Interviewer: The starting design is a nanobody against an Hpt domain-containing protein, with residues numbered sequentially along each chain.

The target sequence: MQDISPTVDFPYLEGFAAGDFVVIDAVLGLFCEQAQIWMALLETDGDQWIDAVHTIKGAARGIGAFPLGEACERAEAVGPAGIGAVRRALDAALLEVEAYRQGLAVRQA

The starting nanobody: QVQLQESGGGLVQAGGSLRLSCATSTHLSNFIVVAWFRQAPGKEREFVAVLSLVNDRTDYANSVKNRFTISRDNAKNTVYLQMNSLKPEDTAVYYCAALTLEEFFSGGRGAYNWGQGTQVTVSS

This is the structural model for those sequences.
């Protein structure tokens, strides 16, 4: 049975921002920009993934991407074996965020 | 820790104008958004205006739209709230609040840094 929890809990984010699309778009845009850097760091040999995972965890929880936050927490506990799950969860979150932001842009027009 | 200091409040007659300032202890490029909130006695704190420091988009509460304007001066590390056509209903303590890049990446919901507030009183 698939978990019915969303990849990004946008109602949670909207509750935080009190429905203000300017705040929501600003934080989601920053998340998208930073994700390019994070993906590169997760692919790098050595220990660079450790700080990246910690940072992704914080940002994920900030925008309501709780499955991504959980994947990050697991990777912190189990080490490099958890990085694959983080990458998959990050890709999923990015897809949802980008679709949501396009919906915001339409509402603004 | 980032500090925000409001100024410019005071007593003004209905129909008058005030400009509030929110001076920050650091460069404005370290913030994602700066917003103004207000709280009247016995009421919940309410949103007034927001400025994205990323793309300069703004938004306003319906009750202040077309009367209030939020803006910034990067050289002075200051965000302003120009308040025109003031009404007795605008009487409140006005707070500036800012969301920093650092606090966003630490996962802090409700991570606004708040100023101490400045009183605005609009008399009939």
């Amino acid at each position: 049975m698939q978990d019915i929890s969303p990849t990004v809990d946008f109602p949670y984010l909207e509750g935080f921002a009190a429905g203000d699309f300017v705040v929501i778009d600003a934080v989601l845009g920053l998340f998208c920009e930073q994700a390019q850097i994070w993906m590169a760091l997760l692919e790098t040999d050595g220990d660079q993934w450790i700080d990246a995972v910690h940072t992704i965890k914080g940002a994920a929880r900030g925008i309501g991407a709780f499955p991504l936050g959980e994947a990050c927490e697991r990777a912190e506990a189990v080490g490099p074996a958890g990085i694959g799950a983080v990458r998959r969860a990050l890709d999923a979150a990015l897809l949802e965020v980008e679709a949501y932001r396009q919906g915001l842009a339409v509402r603004q027009a | 820790q980032v500090q925000l200091q409001e100024s410019g409040g005071g007593l003004v007659q209905a129909g008058g104008s005030l400009r509030l300032s929110c001076a920050t202890s650091t460069h404005l490029s370290n913030f994602i958004v700066v917003a103004w909130f207000r709280q009247a006695p016995g009421k919940e704190r309410e949103f007034v205006a927001v400025l994205s420091l990323v793309n300069d988009r703004t938004d306003y509460a319906n009750s202040v739209k077309n009367r209030f304007t939020i803006s910034r001066d990067n050289a002075k590390n200051t965000v302003y709230l120009q308040m025109n056509s003031l009404k007795p209903e605008d009487t409140a303590v006005y707070y500036c609040a800012a969301l920093t890049l650092e606090e966003f990446f630490s996962g802090g919901r409700g991570a606004y840094n708040w100023g101490q507030g400045t009183q605005v009183t609009v008399s009939s």

How does it sit?

Designer: Everything here, structure or outcome, is computed, with predicted interfaces scored in place of measurements. The nanobody covers a mostly helical, hydrophobic face. In CDR3, L101, F104 and F105 lie against a patch including target V27, L30, W38 and A59, while R109 reaches target Y12 and F16. CDR1 rests on target V23, A26, V27 and L30. In CDR2, V50 meets target V22, R57 forms a salt bridge with target D25, and D59 sits near the like-charged target D20.

Interviewer: What happens in the opening round, with V54S+R109V?

Designer: The modelled interaction gets stronger, so both substitutions are kept. CDR2 position 54 makes no steady contact either way. V109 gives up target Y12, keeps F16 and adds G62, while binder F104 gains target F31 and binder F105 loses target L30 and A59. A compact hydrophobic residue may suit this spot, though the pair shares the credit.

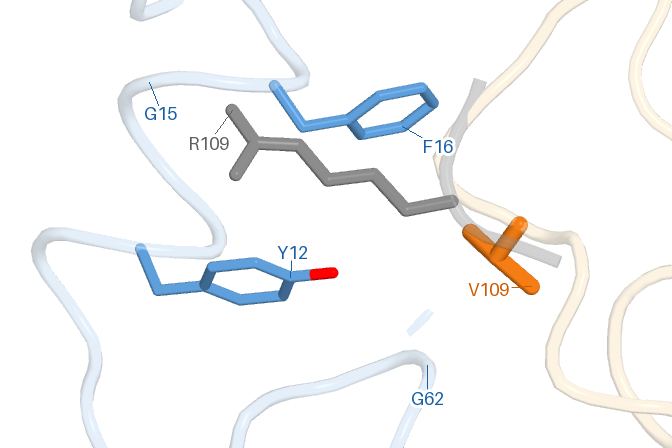
R109V beside target Y12, F16 and G62, with the old side chain gray, the new one orange and target residues blue. Here and below, any dashes link polar atoms that lie close in one sampled model; the text goes by what most predictions agree on, which may be fewer bonds.

Interviewer: And T58Y+D59Q, in CDR2?

Designer: It comes out far behind in the prediction, with no reliable pose. T58 only grazed target V22, while D59 leaned on it, close to target D20. Removing a like charge sounds helpful, but neither substitution can be judged separately.

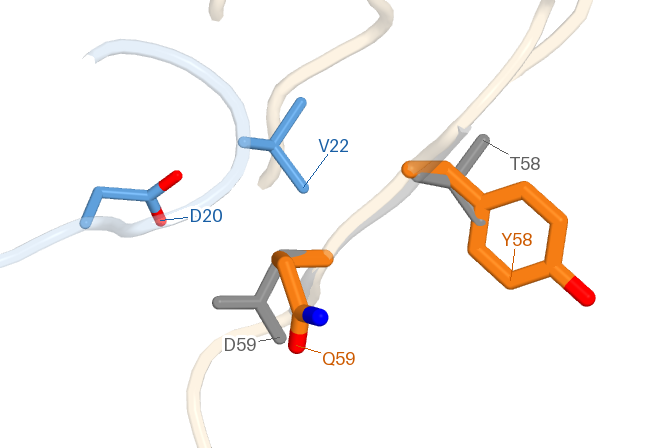
T58Y+D59Q laid onto the earlier pose, near target D20 and V22.

Interviewer: What about V50Y+R57K?

Designer: That is a much poorer predicted binder, and the model cannot place it confidently. V50 sat against target V22, and R57 paired with target D25. Tyrosine may crowd the valine's space, and lysine, though still positive, has less reach.

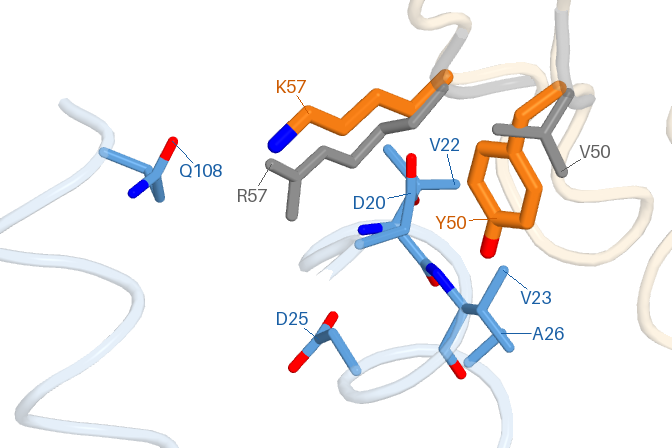
V50Y+R57K laid onto the earlier pose, near target D20, V22, V23 and D25.

Interviewer: How does N55D+A111D fare?

Designer: It is superior by the score and becomes the best design so far. CDR2 position 55 still has no steady contact, and CDR3 position 111 still just brushes target F16. Elsewhere, binder Y112 settles against target F16 and binder R57 against target D25, while binder F104 loses target I63. Any benefit from the aspartates looks indirect.

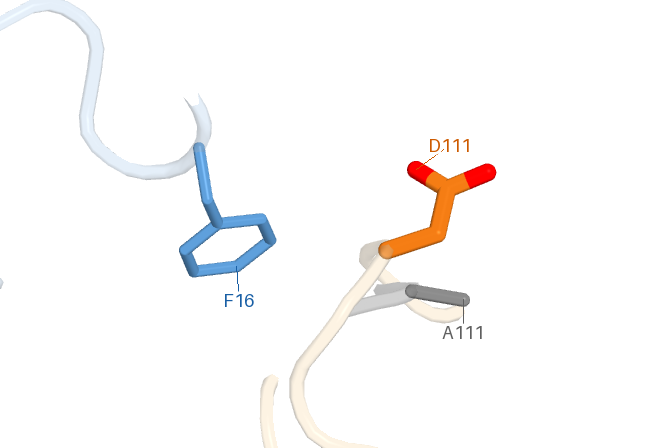
A111D beside target F16.

Interviewer: Next is Y112W, in CDR3.

Designer: This is predicted to stabilize the complex, and it is carried forward. The tyrosine lay against target F16, whereas tryptophan hydrogen-bonds to that residue's backbone and reaches target V23. Its larger ring system probably places a donor well while covering hydrophobic surface.

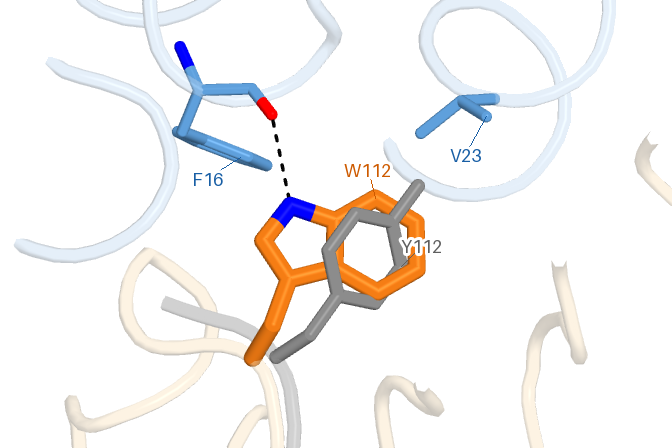
Y112W with target F16 and V23.

Interviewer: What does F105L do?

Designer: The modelled interaction weakens. F105 spanned target Q34, W38 and T55, but leucine keeps only T55. Hydrophobicity alone seems insufficient here, where the ring's reach toward target W38 probably matters.

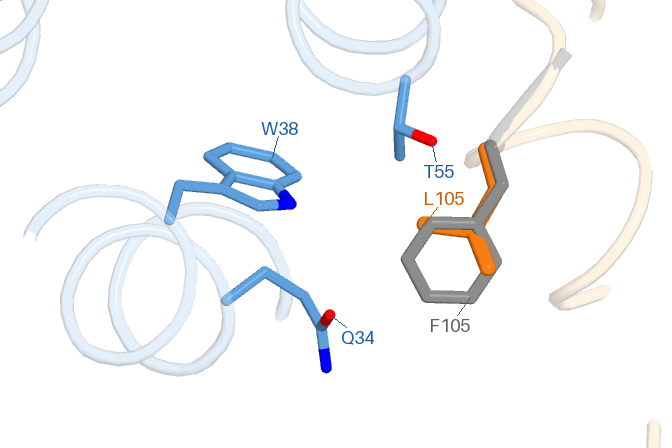
F105L with target Q34, W38 and T55.

Interviewer: And R57S+F105L?

Designer: The pair is far inferior by the score. L105 again keeps only target T55, and S57 touches target V22 but loses the salt bridge to target D25. The drop exceeds that of F105L alone, suggesting the charge pair is valuable.

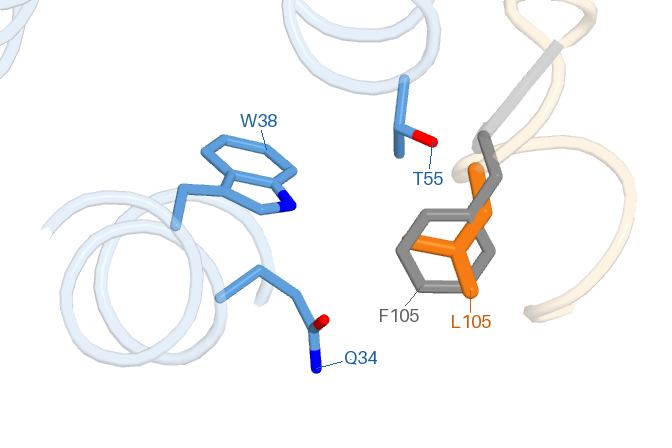
F105L, from R57S+F105L, with target Q34, W38 and T55.

Interviewer: How about F105L+W112Y?

Designer: The prediction puts it far behind. Besides leucine's reduced reach, Y112 returns to lying against target F16, without the backbone hydrogen bond or the target V23 contact. Binder F47 also loses target D20, and binder V50 loses target V23. This too falls further than F105L alone, supporting tryptophan at 112.

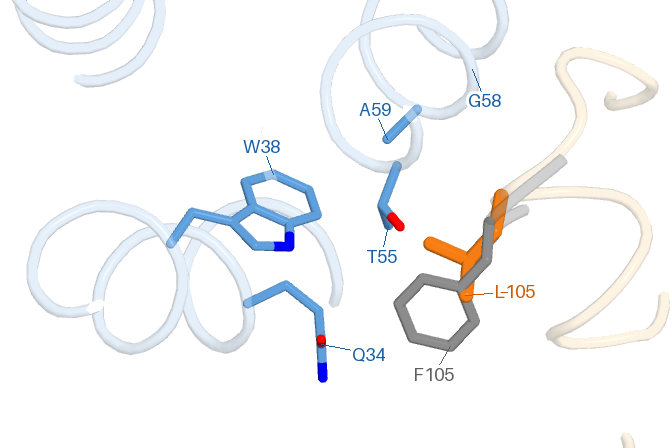
F105L, from F105L+W112Y, with target Q34, W38, T55 and A59.

Interviewer: What comes of F104R+G107L, both in CDR3?

Designer: They are predicted to destabilize the complex greatly. F104 nestled among target V27, L30, F31, W38 and A59, and arginine retains only L30. G107 skimmed target G58 and G62, whereas leucine meets target L13, F16 and V27. The pose shifts, and binder F105 moves into part of F104's old site. A charge in this hydrophobic pocket and bulk replacing glycine could both contribute.

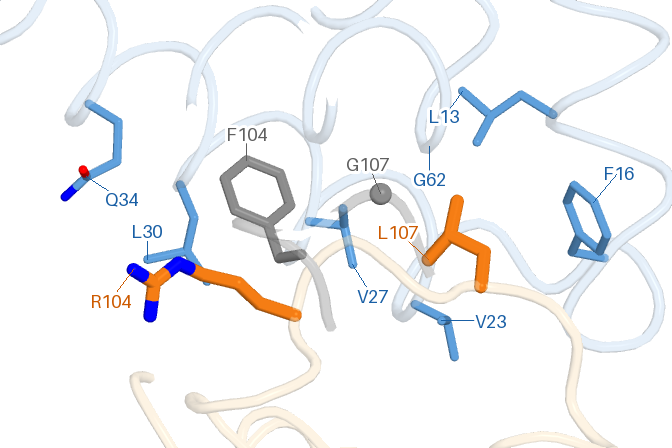
F104R+G107L with target L13, F16, V27 and L30.

Interviewer: And F104L+G110K?

Designer: The modelled interaction gets much weaker. L104 holds only target V27, so it probably underfills the pocket. In the same loop, K110 merely brushes target F16, as glycine did, and binder V109 loses target G62.

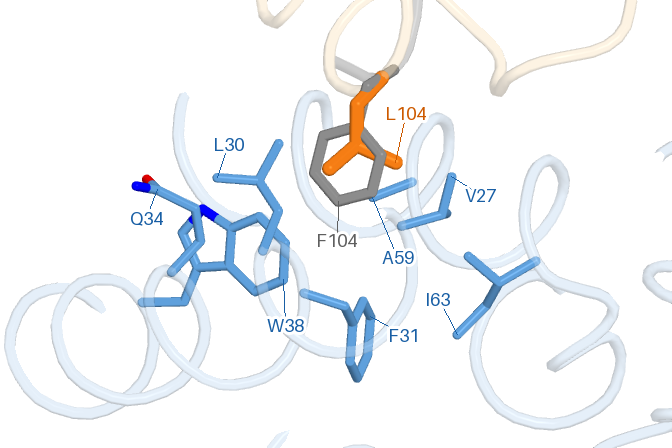
F104L with target V27, L30, F31, W38 and A59.

Interviewer: What if it is F104L+G110V?

Designer: That is a poorer predicted binder than the best design so far, though by a smaller margin. L104 reaches just target V27 and G62. V110 rests on target F16 and G62, while binder V109 again loses the latter. Valine seems better tolerated than lysine at 110, perhaps because it adds hydrophobic contact.

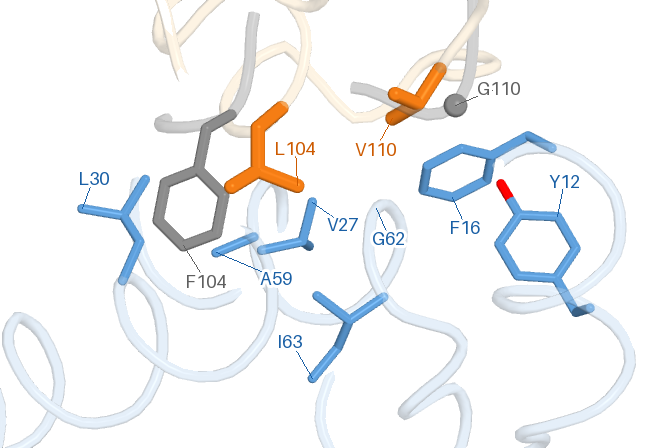
F104L+G110V with target F16, V27 and G62.

Interviewer: Where does L101Y+F105Q land?

Designer: Behind, in the prediction. Y101 lies on target L30 just as leucine did, while Q105 keeps target T55 and loses Q34 and W38. That resembles F105L, so the missing ring is the likelier cause.

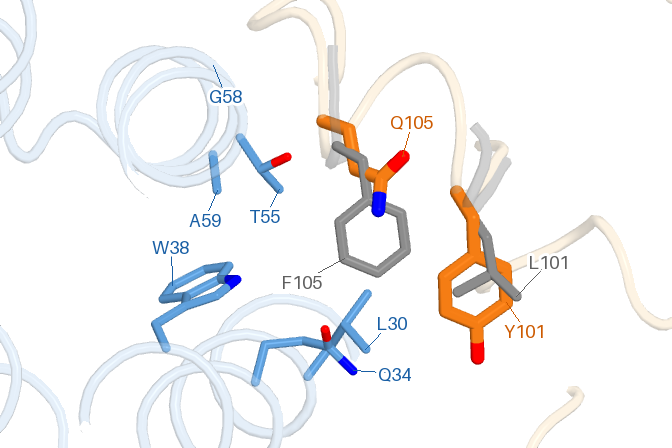
L101Y+F105Q with target L30, Q34, W38 and T55.

Interviewer: And T58R+G110P?

Designer: By the score, it is far inferior. R58 only grazes target V22, like threonine. P110 gains a firmer hold on target F16 and G62, but binder V109 loses target G62, and binder F104 trades target F31 for I63. Proline may constrain the loop awkwardly, though the contacts hardly explain so large a drop.

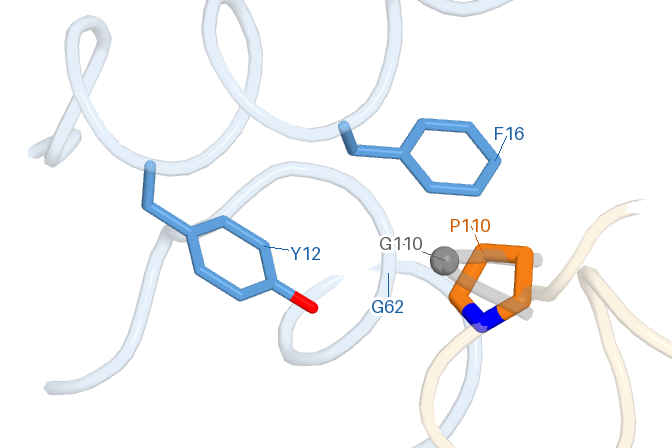
G110P with target Y12, F16 and G62.

Interviewer: What does V50Y do on its own?

Designer: It is predicted to destabilize the complex severely, and no dependable pose emerges. Valine fitted against target V22 and V23, apparently without room for a ring. This substitution could by itself account for the V50Y+R57K result.

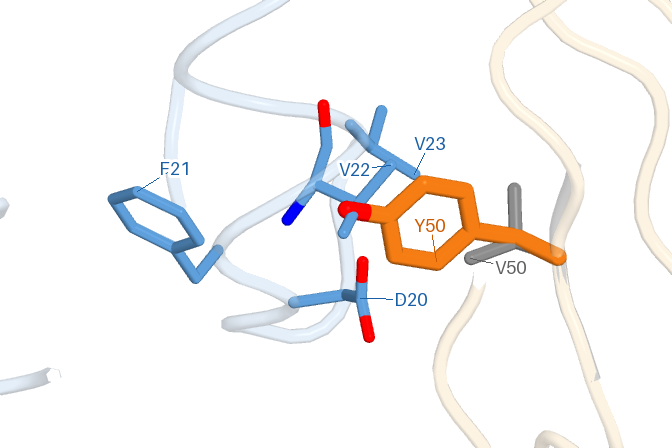
V50Y laid onto the earlier pose, near target D20, V22 and V23.

Interviewer: How about V50F+F104S?

Designer: This is a far poorer predicted binder, also without a trustworthy pose. It puts a ring where valine met target V22 and V23, and a small polar residue in the pocket by target V27 and F31. Either crowding or an emptied pocket could be responsible.

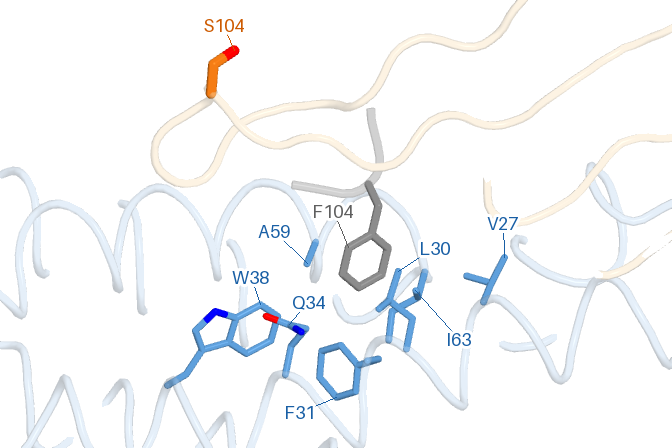
F104S laid onto the earlier pose, near target V27, L30, F31, W38 and A59.

Interviewer: What happens with S52V+E103R?

Designer: It comes out ahead in the prediction, making it the best design so far. In CDR2, S52 skimmed target V22 and A26, whereas valine sits against A26, a plausible hydrophobic match. CDR3 position 103 has no steady contact before or after, though a positive charge might suit this acidic target. Binder V109 gains target V27, while binder V33 and R57 lose some packing. The substitutions' shares are unknown.

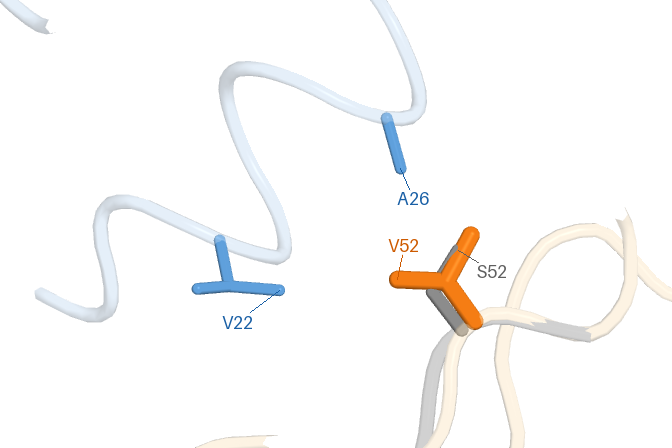
S52V with target V22 and A26.

Interviewer: And L99P+F105E, in CDR3?

Designer: The modelled interaction weakens sharply, leaving the pose uncertain. L99 lay against target F16, and F105 against target Q34, W38 and T55. Proline could distort the loop's base, and glutamate brings a charge where a ring used to fit.

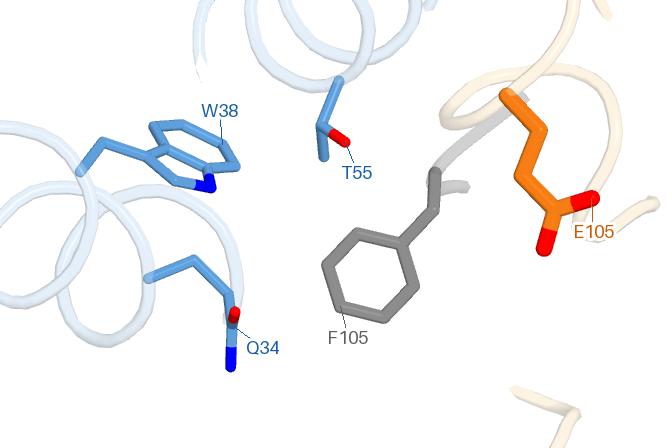
F105E laid onto the earlier pose, near target Q34, W38 and T55.

Interviewer: What about V52S+W112Y?

Designer: It falls far behind in the prediction. S52 goes back to skimming target V22 and A26. Y112 loses the hydrogen bond to target F16 and hardly reaches target V23. The loss fits the earlier preference for tryptophan, but cannot establish valine's own contribution.

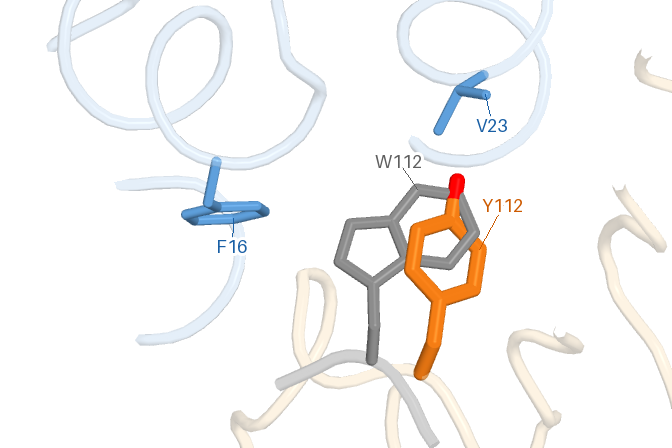
W112Y with target F16 and V23.

Interviewer: And D59E+F104Y?

Designer: The pair is predicted to destabilize the complex substantially. E59 keeps target V22 but leaves target D20. Y104 retains much of the pocket, adding target I63 and a hydrogen bond to the target F31 backbone, yet loses target W38 and a backbone hydrogen bond with target A59. Burying a hydroxyl may be costly, though glutamate could share the blame.

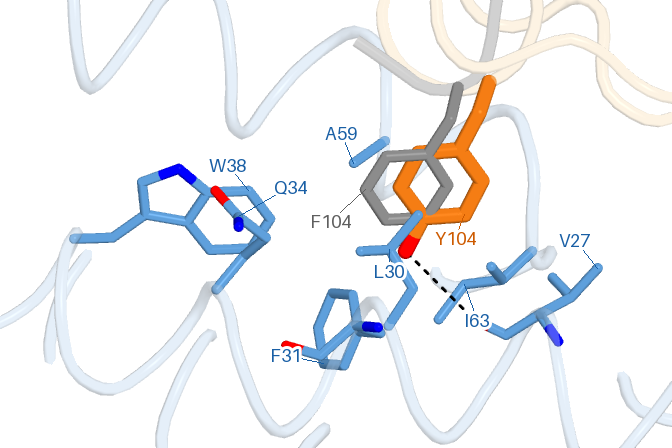
F104Y with target V27, L30, F31, W38, A59 and I63.

Interviewer: Which design is best overall?

Designer: The one carrying S52V+V54S+N55D+E103R+R109V+A111D+Y112W. It is a far better predicted binder than the starting design, with a confidently modelled interface.

Its sequence: QVQLQESGGGLVQAGGSLRLSCATSTHLSNFIVVAWFRQAPGKEREFVAVLVLSDDRTDYANSVKNRFTISRDNAKNTVYLQMNSLKPEDTAVYYCAALTLERFFSGGVGDWNWGQGTQVTVSS

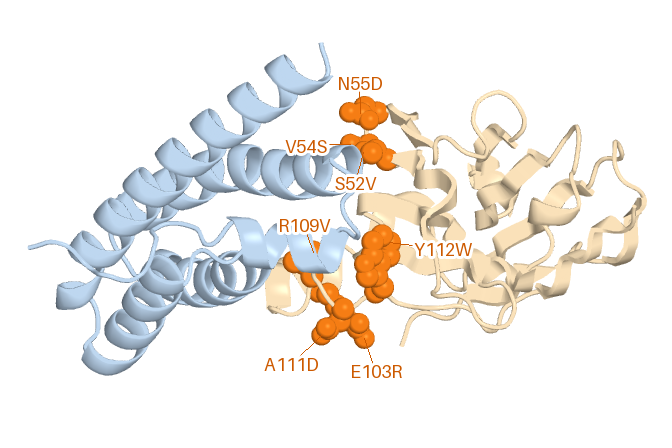
The final complex, with the target pale blue, the binder pale orange and side chains that differ from the start as orange spheres.

Interviewer: So what does this target want from a binder?

Designer: The predictions favor aromatic anchors in CDR3: F104 in the pocket of target V27, L30, F31, W38 and A59, F105 across target Q34, W38 and T55, and W112 bonding to the target F16 backbone. Around them, they favor compact hydrophobic residues, with V50 against target V22 and V23, plus a salt bridge from R57 to target D25. V52 on target A26 and V109 on target F16, V27 and G62 fit that pattern, although each arrived with another substitution.

They disfavor a ring at binder position 50, losing the ring at 105, and tyrosine at 112. Every variant that replaced F104, altered G107 or G110, introduced proline or changed positions 58 or 59 also came out behind, though always with two substitutions at once, so those warnings are less certain.